Q: How does a nanobody grip a helical surface where leucines and a phenylalanine lie among charged side chains? The target is a hemerythrin domain-containing protein from Sphingomonas.

Target sequence: MRIDRKMLGDQHGALEESARALGVVVDAPAPDLEALAKAKWQLGYRLAIHLAHEDQHVYPALKAHPNSRVAHLAGLFEREMGDRDQRFRDYLAIWSSNRVVAEWPAFVKETRLLLAALAQRIKLEEQELYPLIGQDTGR

Starting nanobody: QVQLVESGGGLVQAGGSLRLSCAASGIDLSDALVAWYRQDPGKQRALVARIDYLGGTNYDDSVKGRFTISRDNAKNTVHLQMNSLKPEDTAVYYCNARRLGRGTEYWGQGTQVTVSS

A: It has to cover the greasy patch while giving nearby charges suitable partners. All structures and outcomes here are computed, so experiments might show otherwise. Numbering is sequential along each chain, with no antibody scheme, and substitutions are always in the nanobody.

Q: What does p.Asp31Asn + p.Leu54Arg + p.Leu100Ile + p.Gly103Leu do to the starting baseline?

A: It underperforms in silico, with no reliable pose. In the baseline, CDR1's Asp31 pairs with target Arg69, while Leu54 in CDR2 and Leu100 in CDR3 both touch target Leu73. Losing a salt bridge and putting charge against that leucine could each hurt.

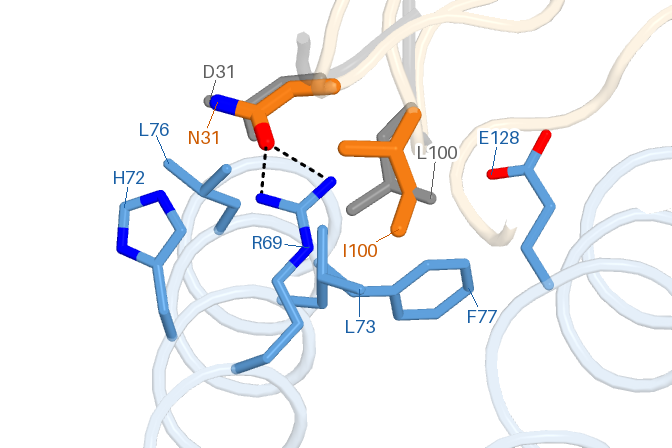
Substitutions p.Leu100Ile and p.Asp31Asn near target Arg69, His72, Leu73 and Phe77, with old side chains gray, new ones orange and target residues blue. Only one of the repeated predictions is pictured each time, with dashes for its possible hydrogen bonds; the discussion ignores those that don't recur across predictions.

Q: And p.Leu100His + p.Gly101Asp + p.Arg102Asn, all in CDR3?

A: This is a far poorer predicted binder, and its placement is uncertain. Histidine brings polarity to target Leu73, Leu76 and Phe77, and Arg102's salt bridge to target Glu80 is removed. Aspartate may also repel target Glu128, which hydrogen-bonds to Gly101's backbone.

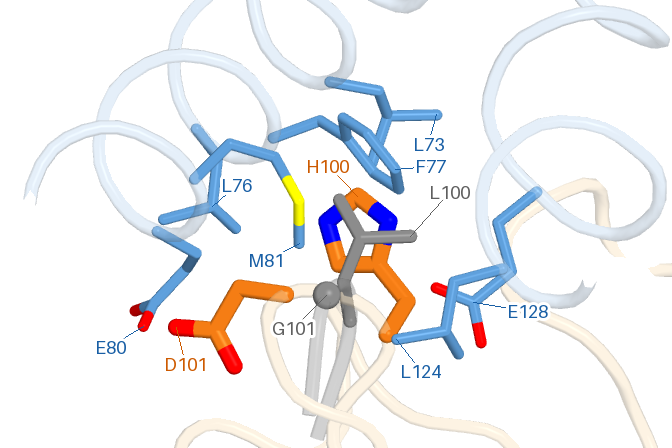
Substitutions p.Leu100His and p.Gly101Asp, overlaid on the earlier pose, near target Phe77, Glu80 and Glu128.

Q: What about p.Asp31Met + p.Leu54Tyr + p.Gly101Val + p.Gly103Tyr?

A: The variant underperforms in silico and has no dependable pose. Methionine cannot reproduce Asp31's salt bridge, and would poorly replace its hydrogen bond to target His72. The other three add bulk, possibly crowding the interface.

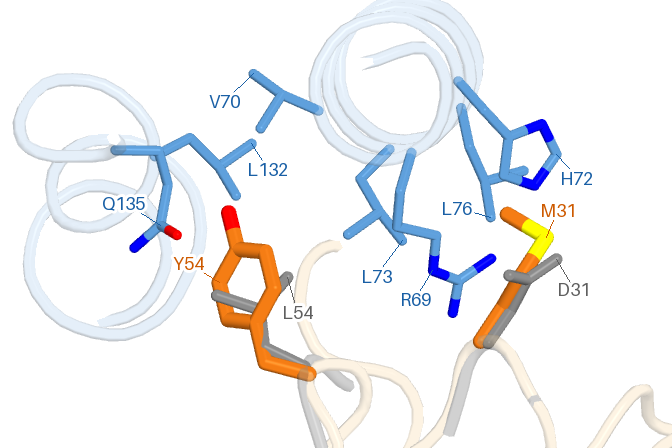
Substitutions p.Leu54Tyr and p.Asp31Met, overlaid on the earlier pose, near target Arg69, His72 and Leu132.

Q: How does p.Ser30Lys + p.Leu54Ile + p.Arg99Lys fare?

A: It is a poorer predicted binder, with unresolved contacts. CDR1's Ser30 hydrogen-bonds through its backbone to target Arg69, so lysine there may meet repulsion. Isoleucine could also fit differently against target Leu73, Leu132 and Gln135. Arg99, in CDR3, has no steady contact to lose.

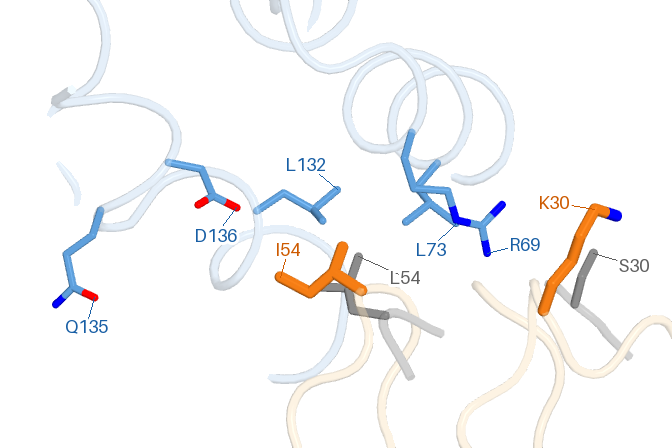
Substitutions p.Leu54Ile and p.Ser30Lys near target Arg69, Leu73, Leu132 and Gln135.

Q: What comes of p.Leu100Gly + p.Arg102His + p.Gly103Asp?

A: It underperforms in silico, without a trustworthy pose. Glycine removes the side chain covering the hydrophobic patch, and mostly neutral histidine is probably a weak partner for target Glu80. Gly103 only grazes the target.

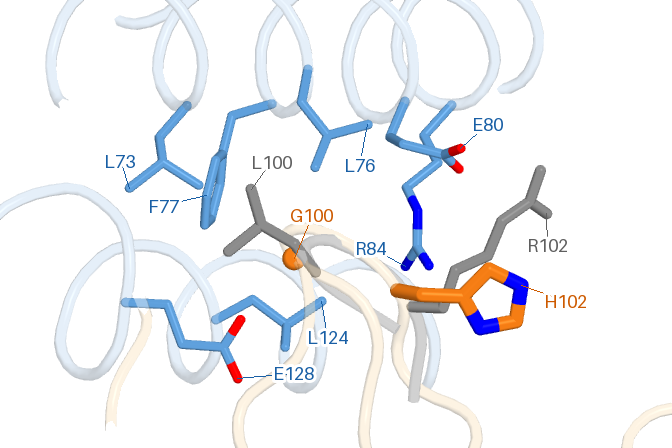
Substitutions p.Leu100Gly and p.Arg102His near target Leu73, Leu76, Phe77 and Glu80.

Q: And p.Asp28Ile + p.Ser30Val in CDR1?

A: That gives a better predicted binder, which becomes the baseline. Position 28 makes no steady contact before or after, and Val30 keeps the backbone bond to target Arg69. CDR2's Tyr53 loses a hydrogen bond to target Glu128 and gains one to the backbone of target Gln127. These contacts do not clearly explain the gain.

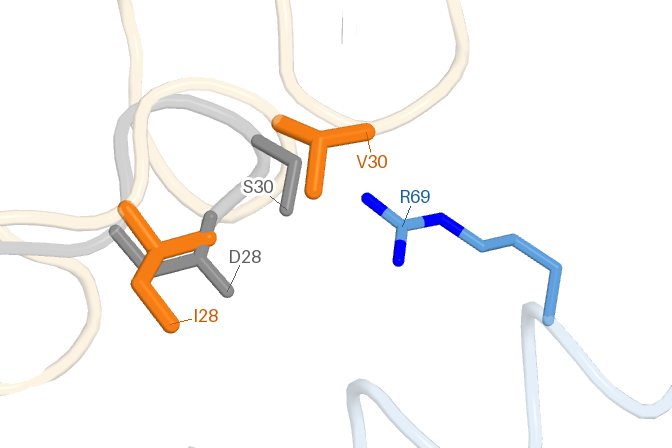
Substitutions p.Ser30Val and p.Asp28Ile with target Arg69.

Q: Where does p.Gly101Val + p.Arg102Ile lead?

A: To a far poorer predicted binder that cannot be placed reliably. Isoleucine cannot pair with target Glu80, and branched valine may disturb the backbone bond from position 101 to target Glu128.

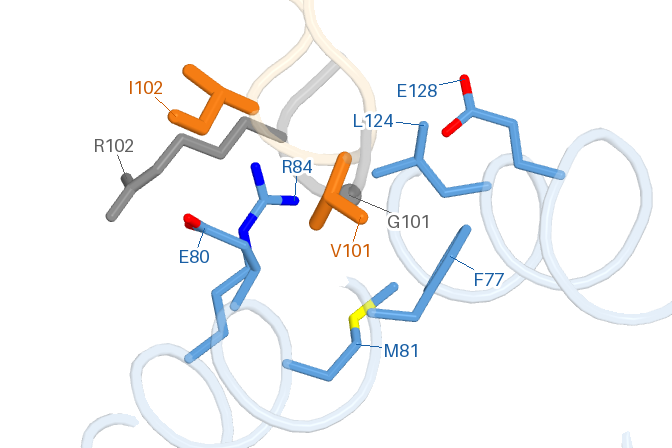
Substitutions p.Gly101Val and p.Arg102Ile near target Phe77, Glu80 and Glu128.

Q: What does this round's p.Leu54Lys + p.Arg102Val do?

A: It underperforms badly in silico, leaving the pose uncertain. Lysine puts charge where Leu54 meets the target's leucines, while valine forfeits the salt bridge to target Glu80. Either could be responsible.

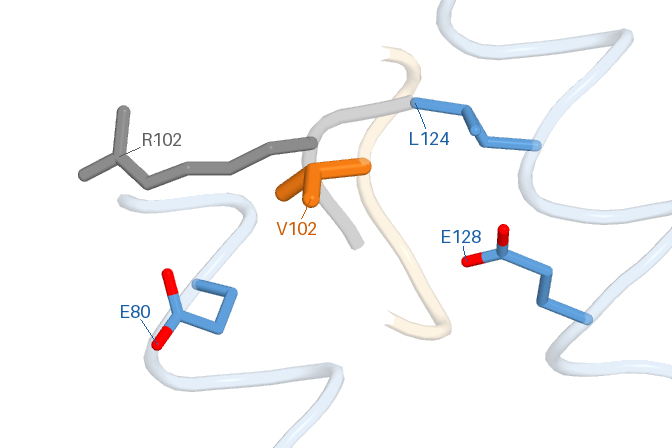
Substitution p.Arg102Val, overlaid on the earlier pose, near target Glu80, Leu124 and Glu128.

Q: How about p.Asp31Leu + p.Tyr53Leu + p.Gly101Gln + p.Arg102Lys?

A: The result is a much poorer predicted binder with no settled pose. Lysine preserves the charge at 102, but the leucines remove Asp31's carboxylate and Tyr53's hydroxyl, and glutamine enlarges position 101. Whether lysine alone would serve remains open.

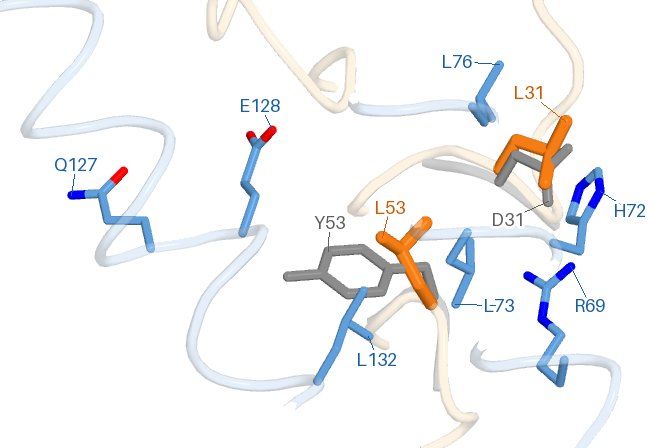
Substitutions p.Asp31Leu and p.Tyr53Leu, overlaid on the earlier pose, near target Arg69, His72 and Gln127.

Q: And p.Tyr53Trp + p.Arg98Ser + p.Gly101Tyr?

A: In silico it underperforms by a wide margin, and no pose is convincing. In the baseline, CDR3's Arg98 bonds to target Gln127 and pairs with target Glu128. Serine gives up that charge, and the larger rings may not fit.

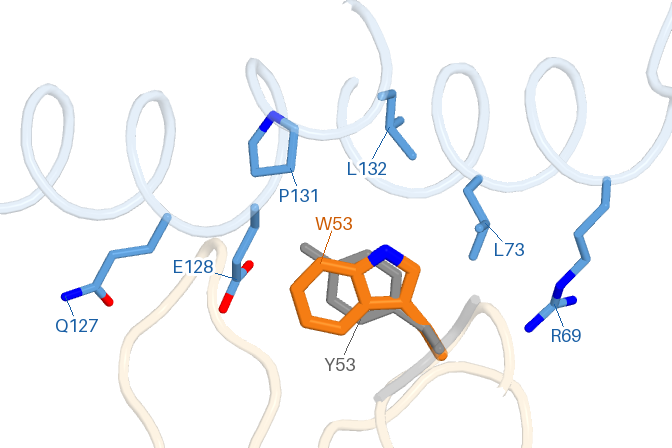
Substitution p.Tyr53Trp, overlaid on the earlier pose, near target Leu73, Gln127 and Glu128.

Q: What happens with p.Tyr53Ala + p.Gly101Pro?

A: It is a far poorer predicted binder, with no credible placement. Alanine removes the ring lying against target Leu73. Proline lacks the amide hydrogen that Gly101 presumably donates to target Glu128, and it restricts the loop.

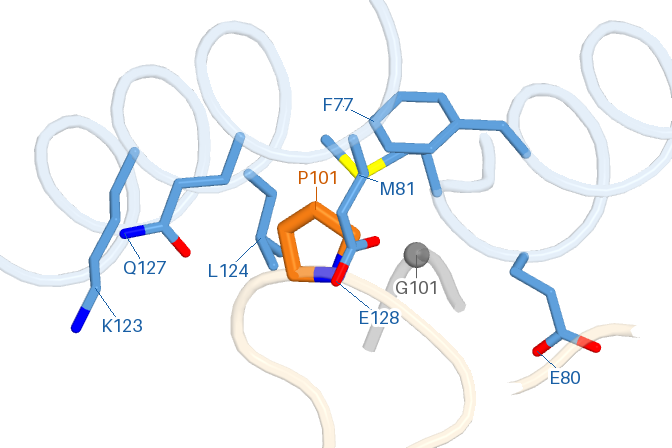
Substitution p.Gly101Pro, overlaid on the earlier pose, near target Phe77, Glu80 and Glu128.

Q: What of p.Val30Glu + p.Asn58Thr + p.Leu100Phe?

A: This outperforms the baseline in silico and replaces it. Glu30 keeps the backbone bond to target Arg69, adding packing and a salt bridge. Phe100 meets the same target residues as leucine did, Leu73, Leu76, Phe77 and Glu128, perhaps covering them more fully. Position 58, in CDR2, stays out of steady contact. Meanwhile Tyr53 loses its bond to target Gln127 and its packing against target Glu128, and Leu54 leaves target Leu132. No single substitution can be credited.

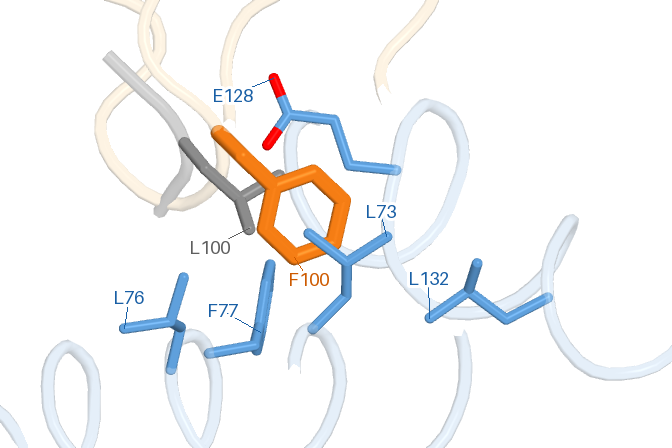
Substitution p.Leu100Phe near target Leu73, Leu76, Phe77 and Glu128.

Q: And p.Ala32Ser + p.Arg99Glu + p.Gly101Ala + p.Glu105Asp?

A: A better predicted binder results, and all four carry forward. Ala101 retains the backbone bond to target Glu128 and now nestles against target Phe77 and Glu80, suggesting room for a methyl group. Position 99 only brushes target Glu128 either way, and neither 32 in CDR1 nor 105 in CDR3 makes steady contact, though indirect effects are possible.

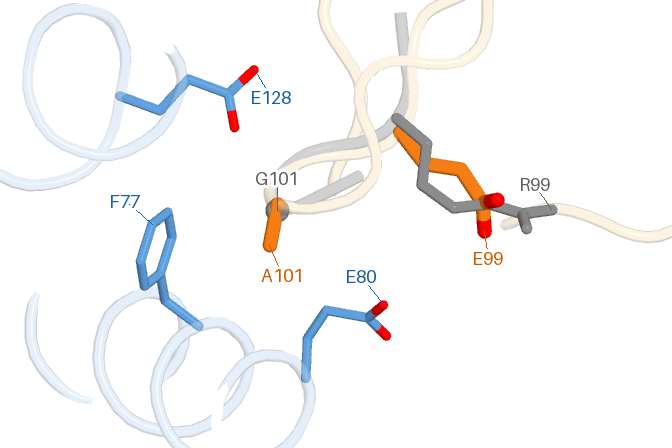
Substitutions p.Gly101Ala and p.Arg99Glu near target Phe77, Glu80 and Glu128.

Q: How does p.Glu30Ser + p.Tyr53Thr + p.Glu99Phe compare?

A: It underperforms in silico. Ser30 keeps only the backbone bond to target Arg69, and the lost salt bridge is a plausible cause. Thr53 preserves tyrosine's contacts with target Arg69 and Leu73. New packing by Phe99 on target Leu76 and by Asp31 on target His72 evidently fails to compensate.

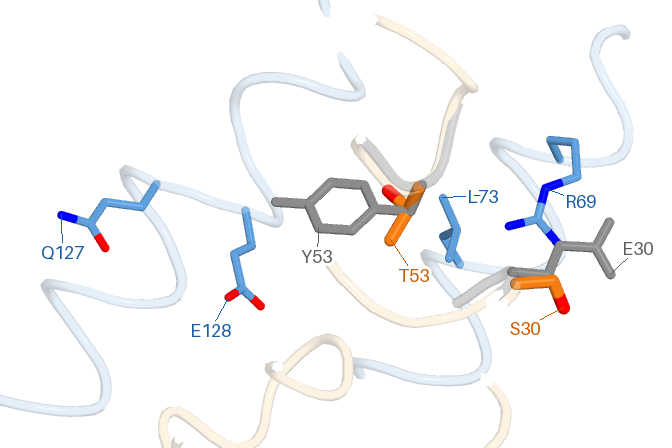
Substitutions p.Tyr53Thr and p.Glu30Ser near target Arg69, Leu73 and Glu128.

Q: What about p.Leu54Glu + p.Glu99Arg + p.Ala101Asp?

A: This is a much poorer predicted binder, and its contacts are undetermined. Aspartate would sit by target Glu80 and Glu128, inviting repulsion, while glutamate puts charge against target Leu73. Arg99 occurs in earlier baselines, making it a less likely culprit.

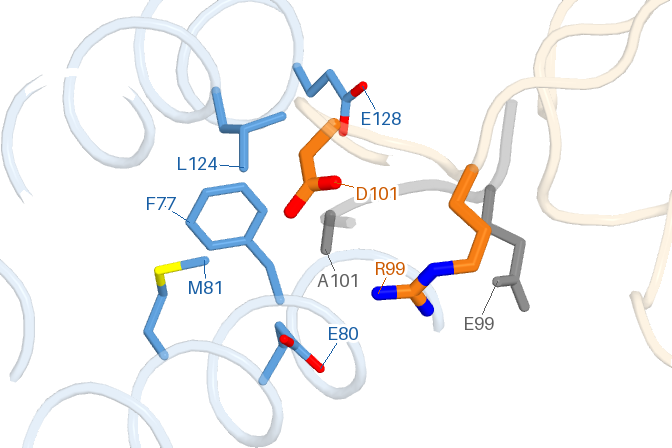
Substitutions p.Ala101Asp and p.Glu99Arg, overlaid on the earlier pose, near target Phe77, Glu80 and Glu128.

Q: And p.Tyr53Phe + p.Leu54Ser + p.Arg102Tyr?

A: It underperforms heavily in silico, with no firm pose. Phenylalanine keeps the ring at 53, but serine probably sacrifices Leu54's packing against target Arg69, Leu73 and Gln135, and tyrosine offers target Glu80 no countercharge.

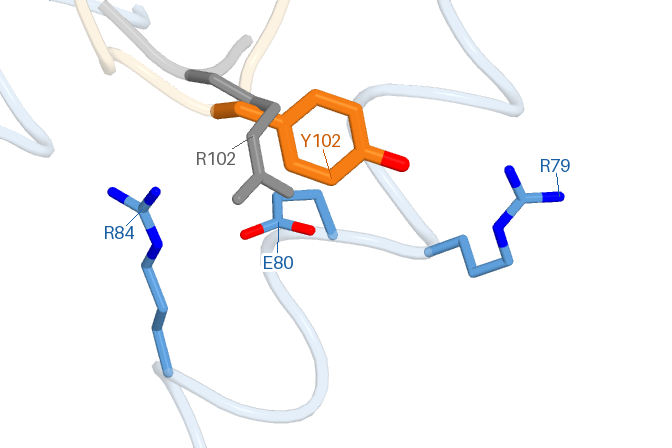
Substitution p.Arg102Tyr near target Arg79, Glu80 and Arg84.

Q: What does p.Glu30Asp + p.Arg98Ala do?

A: It makes a poorer predicted binder. The shorter Asp30 keeps the salt bridge and backbone bond to target Arg69 but loses the packing. Arg98 only skims target Gln127 and Glu128 in this baseline, and alanine makes no steady contact. Lost packing or lost positive charge could both matter.

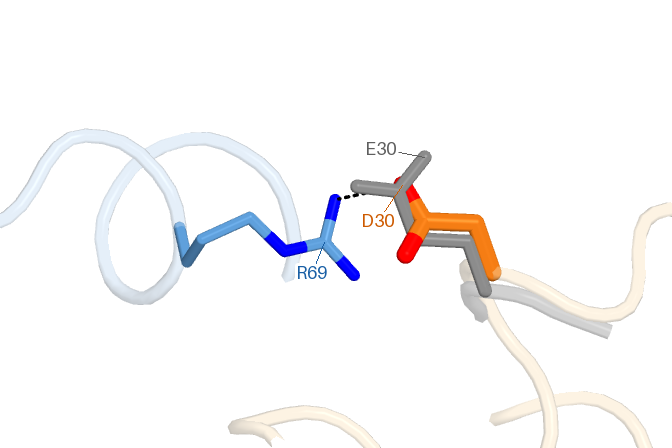
Substitution p.Glu30Asp with target Arg69.

Q: Which design comes out best?

A: The baseline formed by adding p.Ala32Ser + p.Arg99Glu + p.Gly101Ala + p.Glu105Asp, which also carries Ile28, Glu30, Thr58 and Phe100. It is a far better predicted binder than the start, with moderate confidence in its interface.

Final nanobody: QVQLVESGGGLVQAGGSLRLSCAASGIILEDSLVAWYRQDPGKQRALVARIDYLGGTTYDDSVKGRFTISRDNAKNTVHLQMNSLKPEDTAVYYCNAREFARGTDYWGQGTQVTVSS

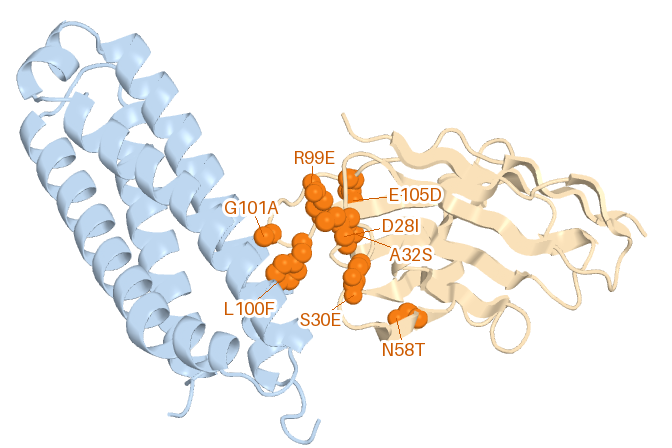
The final complex, with the target pale blue, the nanobody pale orange and side chains differing from the start as orange spheres.

Q: What does this target want from a binder?

A: The predictions favor a hydrophobic center flanked by salt bridges, though every round combines substitutions, so individual preferences are inferred. Nanobody Glu30 and Asp31 supply acids for target Arg69. Tyr53, Leu54 and Phe100 cover target Leu73, with Phe100 also reaching target Phe77. Position 101 suits a small residue, preferably alanine, whose backbone can bond to target Glu128, and Arg102 supplies the countercharge for target Glu80.

The predictions argue against charge at 54, a tiny or polar residue at 100, and anything bulky, acidic or proline at 101. They also favor keeping Asp31, Leu54, Arg98 and Arg102, since every variant replacing one of them underperforms in silico.